Student: The target is peptidyl-prolyl cis-trans isomerase-like 3: MSVTLHTDVGDIKIEVFCERTPKTCENFLALCASNYYNGCIFHRNIKGFMVQTGDPTGTGRGGNSIWGKKFEDEYSEYLKHNVRGVVSMANNGPNTNGSQFFITYGKQPHLDMKYTVFGKVIDGLETLDELEKLPVNEKTYRPLNDVHIKDITIHANPFAQ

The starting design is a 90-residue minibinder: GDEEMREGMKRLREELREYRKEVKADTELSPDEKIKIAKEILEVMGKVMRSEELMQYFDEDGKFLFDLLSFAVYQLLEKSERAAAAARRQ

Predicted complex (target, then binder):
């Protein structure tokens, strides 16, 4: 299974790891299918680290899972923050997953076993390059001009367009 | 109490932040010594981040600052590892 995020600066295609992170993927795909992420901004963007999105309020404090409550982490020794383009759930400590997720700009092993890795970018790394170089507020790391997820296409086959 | 724990977590973050700055700037420490210290800091931070009990004492801003510090310590580790590797080639 894969999805394409259609953003203001290009497309990002993400493969999701449904077998190893079934609850996380169920949440993410259901939120995509319900248009929950449509219009969300990339509210936190830190060069060399990661870009974060998935909060419909745009504040960094919001977002709910498809179930309306926080849900448990799903760690795997096979799923690590080991390359650029790893997709992982944001949280506020153990077992507090909601809707927010981030995409790494590089290897971040200090995040392993603290954030649930549930996907990877399989196309659109140039879109990540465009995101990474955007100017941000120096204190909040919010892009000076909002960049949106316009909508999301869900693919049953990870190689479908 | 809870207020003492919240203040303790803020103090821990600030002490680790200052320690990382001192280690990064220290010209007397070898790259290998900096690697050891960075790994120790990351270990402490990881234990805090994996603790539901301790994480309850962070507000959203404190959590973000702790994550940012963790990234900064990882950058110190990575830079020190590159320096150690370069020194071995000399």
């Amino acid at each position: 299974m894969s999805v394409t995020l259609h953003t203001d600066v290009g497309d990002i295609k993400i493969e999701v790891f449904c077998e190893r992170t079934p609850k996380t993927c169920e949440n993410f795909l259901a939120l995509c299918a319900s248009n929950y992420y449509n219009g969300c901004i990339f509210h936190r963007n830190i060069k060399g680290f990661m870009v974060q999105t998935g909060d419909p309020t745009g504040t960094g404090r919001g977002g709910n899972s498809i179930w309306g409550k926080k849900f448990e982490d799903e760690y795997s020794e096979y799923l690590k923050h080991n390359v650029r383009g790893v997709v992982s759930m944001a949280n506020n400590g153990p077992n507090t997953n909601g809707s927010q997720f981030f995409i790494t700009y590089g290897k971040q092993p200090h995040l392993d076993m603290k954030y649930t890795v549930f996907g990877k970018v399989i196309d659109g790394l140039e879109t990540l390059d465009e995101l990474e170089k955007l100017p941000v507020n120096e204190k909040t790391y919010r892009p000076l001009n909002d960049v949106h997820i316009k909508d999301i296409t869900i693919h049953a086959n990870p190689f479908a367009q | 109490g809870d207020e003492e724990m919240r203040e303790g977590m803020k103090r821990l973050r600030e002490e680790l932040r200052e320690y990382r700055k001192e280690v990064k700037a220290d010209t007397e420490l070898s790259p290998d010594e900096k690697i050891k210290i960075a790994k120790e800091i990351l270990e402490v931070m990881g234990k805090v981040m994996r603790s539901e009990e301790l994480m309850q004492y962070f507000d959203e801003d404190g959590k973000f600052l702790f994550d940012l510090l963790s990234f900064a310590v990882y950058q110190l580790l990575e830079k020190s590892e590159r320096a150690a590797a370069a020194a071995r080639r000399q």

How does it sit on the target?

Tutor: These structures and binding effects are model predictions, so experiments might show something different. The binder's fourth helix supplies most contacts. Its F64 and L68 lie against target I46 and Y141, F71 against target F49, and Y74 against target P109 and H110. Binder K63 and D67 hydrogen-bond to target Y115. From the second helix, M49 meets target K114 and Y115, while E52 and M55 in the third meet the target loop around P94.

Student: Binder D67 bonds to target Y115, and L68 touches target I46 and Y141. Is D67E/L68F a favourable change?

Tutor: No, it is predicted to be strongly unfavourable, with no reliable placement on the target. The larger side chains may crowd the interface, but neither mutation can be blamed separately.

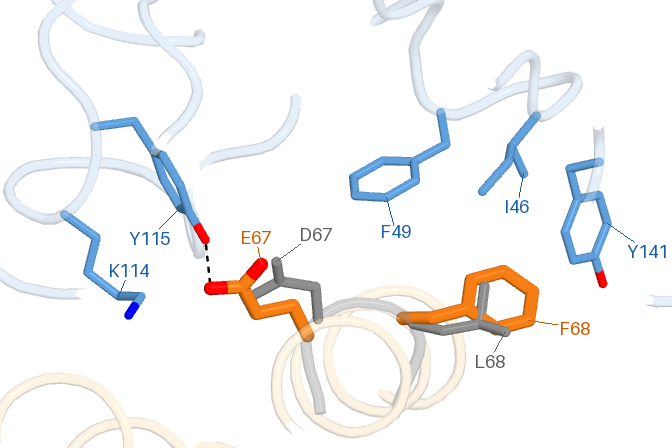
D67E/L68F near target I46, Y115 and Y141, with old side chains gray, new ones orange and target residues blue. Each close-up shows one of several predicted models, with close polar atoms joined by dashes; some don't hold up in repeat predictions, and the text doesn't count them.

Student: Binder S70 only grazes target H110. Does S70Y improve binding over the running best?

Tutor: No, predicted binding declines sharply. The tyrosine rests against target H110, but the binder shifts. Despite some new contacts, M49 leaves target Y115 and E52 loses a hydrogen bond to target N95. The ring probably needs more room than the original pose allows.

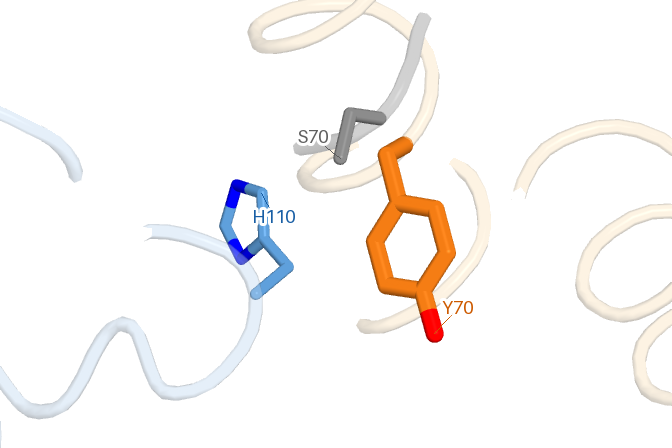
S70Y beside target H110.

Student: R17, in the binder's first helix, has no consistent target contact. Does R17E improve binding, or is it a liability?

Tutor: It improves predicted binding, and this mutant becomes the running best. The glutamate has no consistent target contact either, so the contacts don't explain the gain.

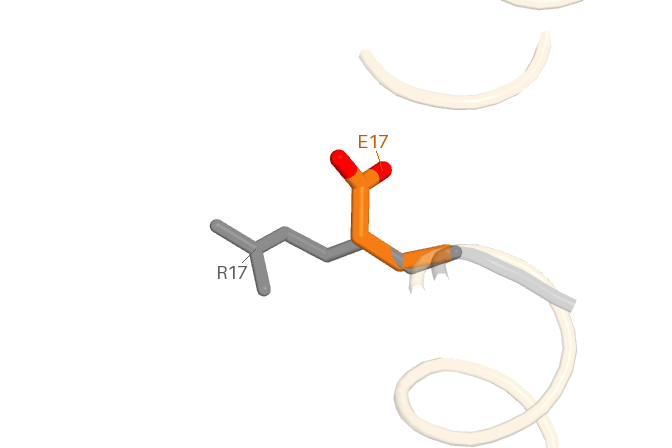
R17E, with no target residue close enough to draw.

Student: Binder F71 lies against target G48, F49 and Q108. What does F71N do to affinity?

Tutor: It greatly reduces predicted affinity, leaving no dependable pose. A small polar amide presumably cannot replace the ring's broad contact with this patch.

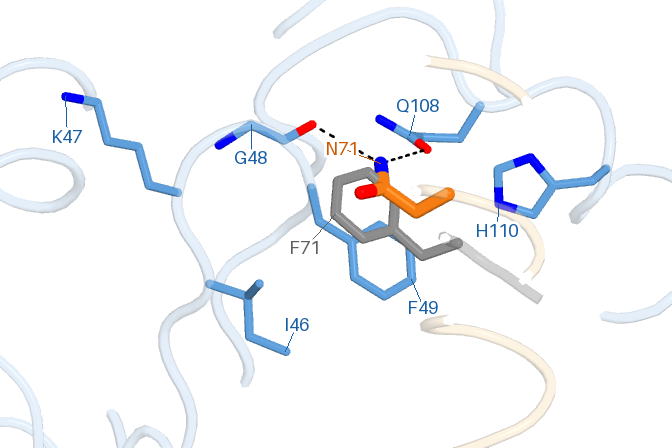
F71N near target G48, F49 and Q108.

Student: Binder K63 now touches target N92 and hydrogen-bonds to target Y115 and the N91 backbone, while F71 covers the target's F49 patch. Is K63W/F71S favourable?

Tutor: No, it is computed to be very unfavourable, and the binder's placement becomes uncertain. Losing the ring at 71 could be enough, judging by F71N, so the tryptophan's own effect is unknown.

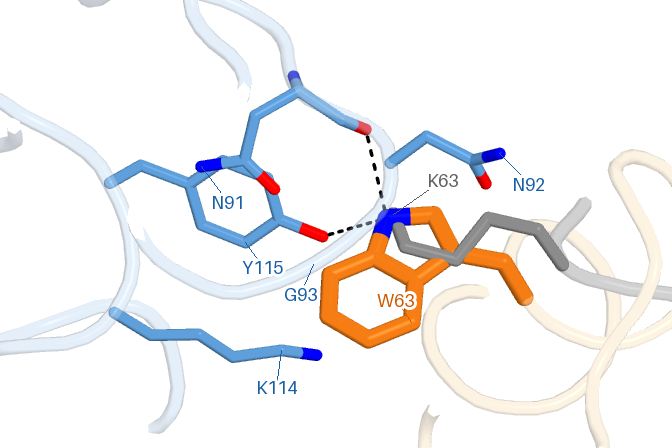
K63W near target N91, N92 and Y115.

Student: Binder D67 still bonds to target Y115, and F71 still meets target G48, F49 and Q108. Does D67L/F71W improve on the running best?

Tutor: Yes, modelled binding improves, and both mutations are carried forward. L67 nestles against target F49 and Y115, and W71 spans target I46, G48, F49 and H110. Binder K63 trades its earlier hydrogen bonds for one to the target's N92 backbone. Fuller nonpolar coverage around target F49 plausibly outweighs the lost bonds, though the credit belongs to the pair.

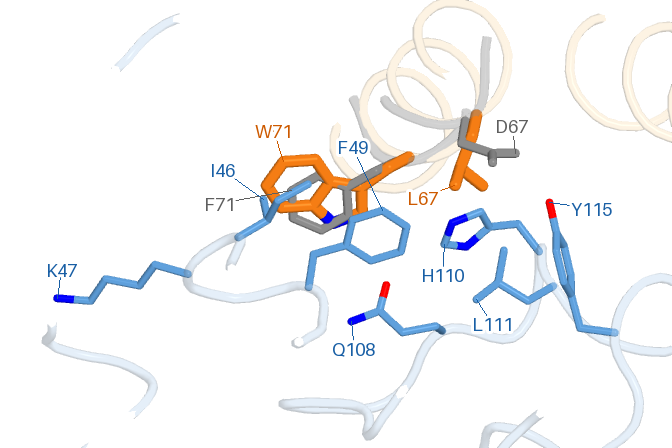
D67L/F71W among target I46, F49, H110 and Y115.

Student: S51, in a binder loop, just brushes target P94. Is S51L an improvement or a liability?

Tutor: It's a severe liability in the prediction, with no trustworthy bound arrangement. Leucine might disturb the turn between the second and third helices, but serine's faint contact does little to explain the loss.

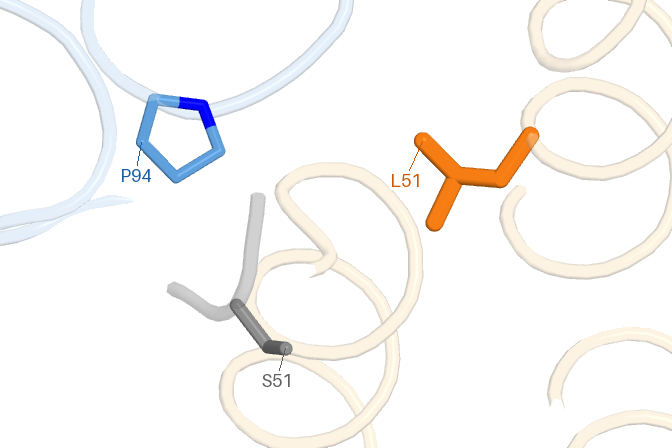
S51L near target P94, with the mutant laid onto the earlier design's pose.

Student: Binder M55 touches target G93, and F64 touches target R44, I46 and Y141. What does M55D/F64V do to affinity?

Tutor: It reduces expected affinity drastically, and no convincing pose remains. Two large nonpolar side chains give way to a charge and a short branch, probably weakening two patches at once. Their shares can't be separated.

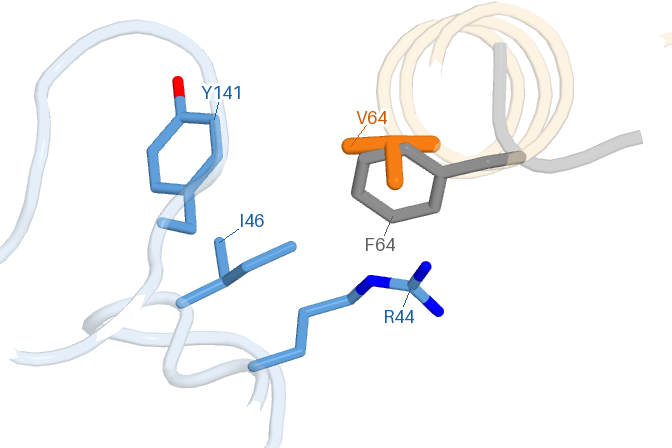
F64V near target R44, I46 and Y141.

Student: Binder K63 rests on target N92 and bonds to its backbone. Is K63R favourable?

Tutor: No, the prediction is unfavourable. Arginine keeps the contact with target N92 but loses the hydrogen bond. The charge is unchanged, so its bulkier tip may be a poorer fit beside this loop.

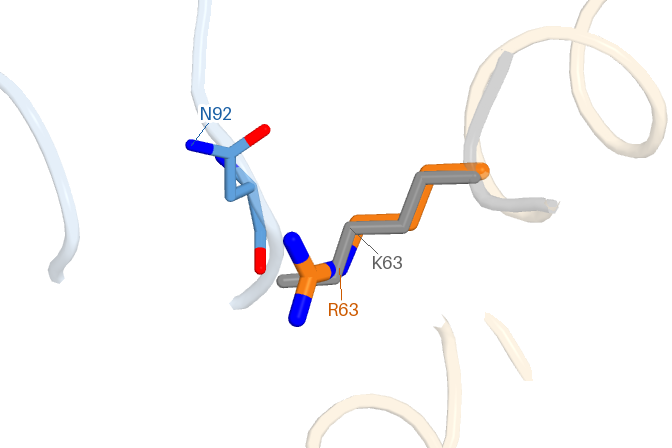
K63R beside target N92.

Student: Starting from that same lysine against target N92, does K63A improve binding?

Tutor: Yes, predicted binding improves, and K63A joins the running best. Alanine still touches target N92, and although the backbone bond is gone, binder E60 now hydrogen-bonds to that asparagine. A small side chain may make room for this, which would also fit arginine's poorer showing.

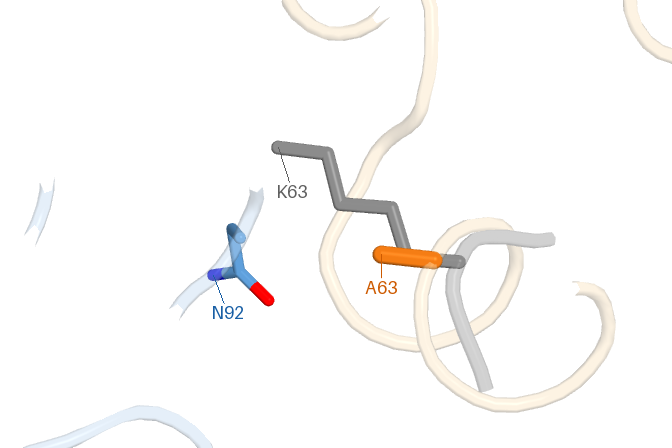
K63A beside target N92.

Student: R50, in the binder's second helix, sits near another positive charge, target K114. Does R50A help, or is it a liability?

Tutor: Neither; it is predicted to be neutral, so R50 stays. Alanine removes the pairing of like charges and only skims target P94. Perhaps that repulsion costs little to begin with.

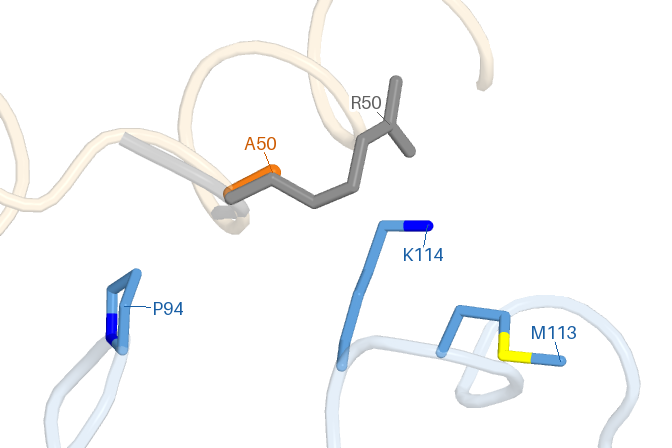
R50A near target P94, M113 and K114.

Student: Binder F64 lies against target R44, I46 and Y141. What does F64H do to affinity?

Tutor: It reduces computed affinity. Histidine touches target R44 and hydrogen-bonds to it, but lets go of target I46 and Y141. The broader nonpolar contact seems worth more than the new bond.

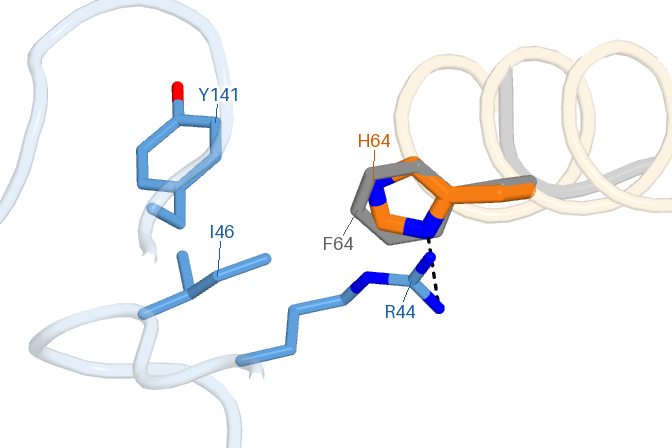
F64H near target R44, I46 and Y141.

Student: Binder L68 now leans on target Y141. Is L68K favourable?

Tutor: No, it is modelled as unfavourable. Lysine keeps that contact and adds a hydrogen bond to target Y141, and binder E60 gains a salt bridge with target R44. Those gains don't explain a decline; one possibility is the cost of partly shielding lysine's charge from water.

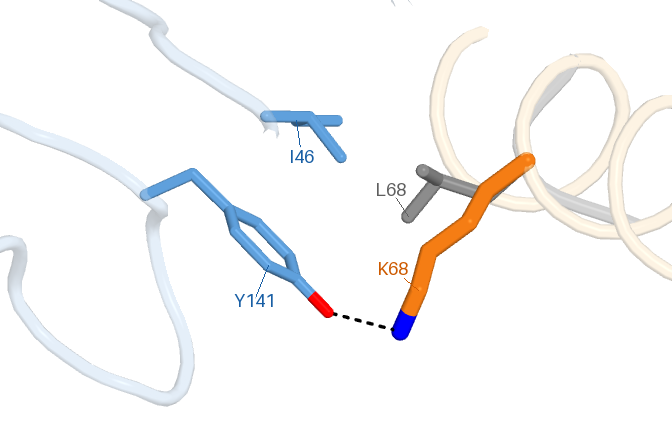
L68K near target I46 and Y141.

Student: Binder W71 covers target I46, G48, F49 and H110. Does W71Y improve on the running best?

Tutor: No, predicted binding is on a par, and W71 is kept. Tyrosine meets target G48, F49 and Q108 and hydrogen-bonds to the G48 backbone, while binder E60 loses its bond to target N92. Together with F71N, this suggests that having an aromatic ring matters more than which ring it is.

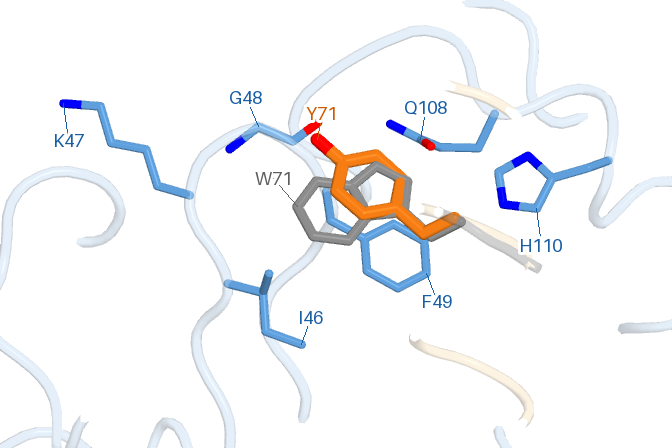
W71Y near target G48, F49, Q108 and H110.

Student: Binder E52 rests against target P94. Does E52I improve binding, or is it a liability?

Tutor: It's a major predicted liability. Isoleucine finds no lasting contact, and the pose changes. Binder M49 leaves target K114 and Y115, while binder G1 and M5 meet target N92 and binder E4 meets target P94. Glutamate may help hold the start of the third helix in place, though its one contact hardly explains so large an effect.

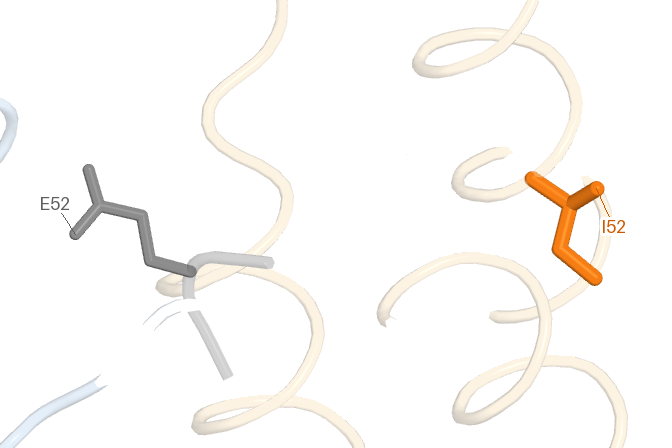
E52I, with the old binder laid onto the new pose and no target residue close enough to draw.

Student: Which design is best overall?

Tutor: The one carrying R17E/K63A/D67L/F71W: GDEEMREGMKRLREELEEYRKEVKADTELSPDEKIKIAKEILEVMGKVMRSEELMQYFDEDGAFLFLLLSWAVYQLLEKSERAAAAARRQ

It is predicted to bind far better than the starting design, with a confidently modelled interface that also includes a salt bridge from binder D61 to target R61.

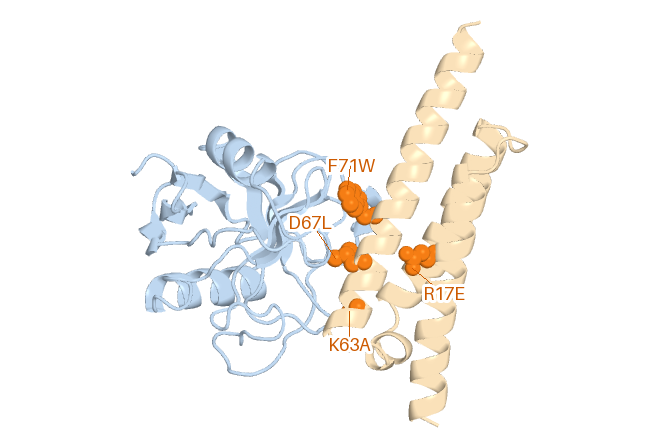
The final complex, with the target pale blue, the binder pale orange and the side chains of R17E/K63A/D67L/F71W as orange spheres.

Student: So what does this target want from a binder?

Tutor: The predictions favour a largely nonpolar face on the fourth helix. That means phenylalanine at 64 against target R44, I46 and Y141, leucine at 68 against target Y141, and an aromatic ring at 71 over target G48 and F49, where tryptophan and tyrosine do about equally well. Leucine at 67, against target F49 and Y115, is favoured as part of its pairing with W71. Position 63 does best as a small alanine, with binder E60 bonding to target N92 nearby.

Around that face, the best design keeps Y74 against target P109 and H110, M49 against target K114 and Y115, and E52 and M55 against target P94. Glutamate at 17 is favoured too, for no evident structural reason.

The predictions argue against a small polar residue at 71, histidine at 64, arginine at 63 and lysine at 68. They also disfavour tyrosine at 70, leucine at 51 and isoleucine at 52, each of which shifts or unsettles the pose. On the nonpolar face, an extra hydrogen bond is no guarantee of better predicted binding.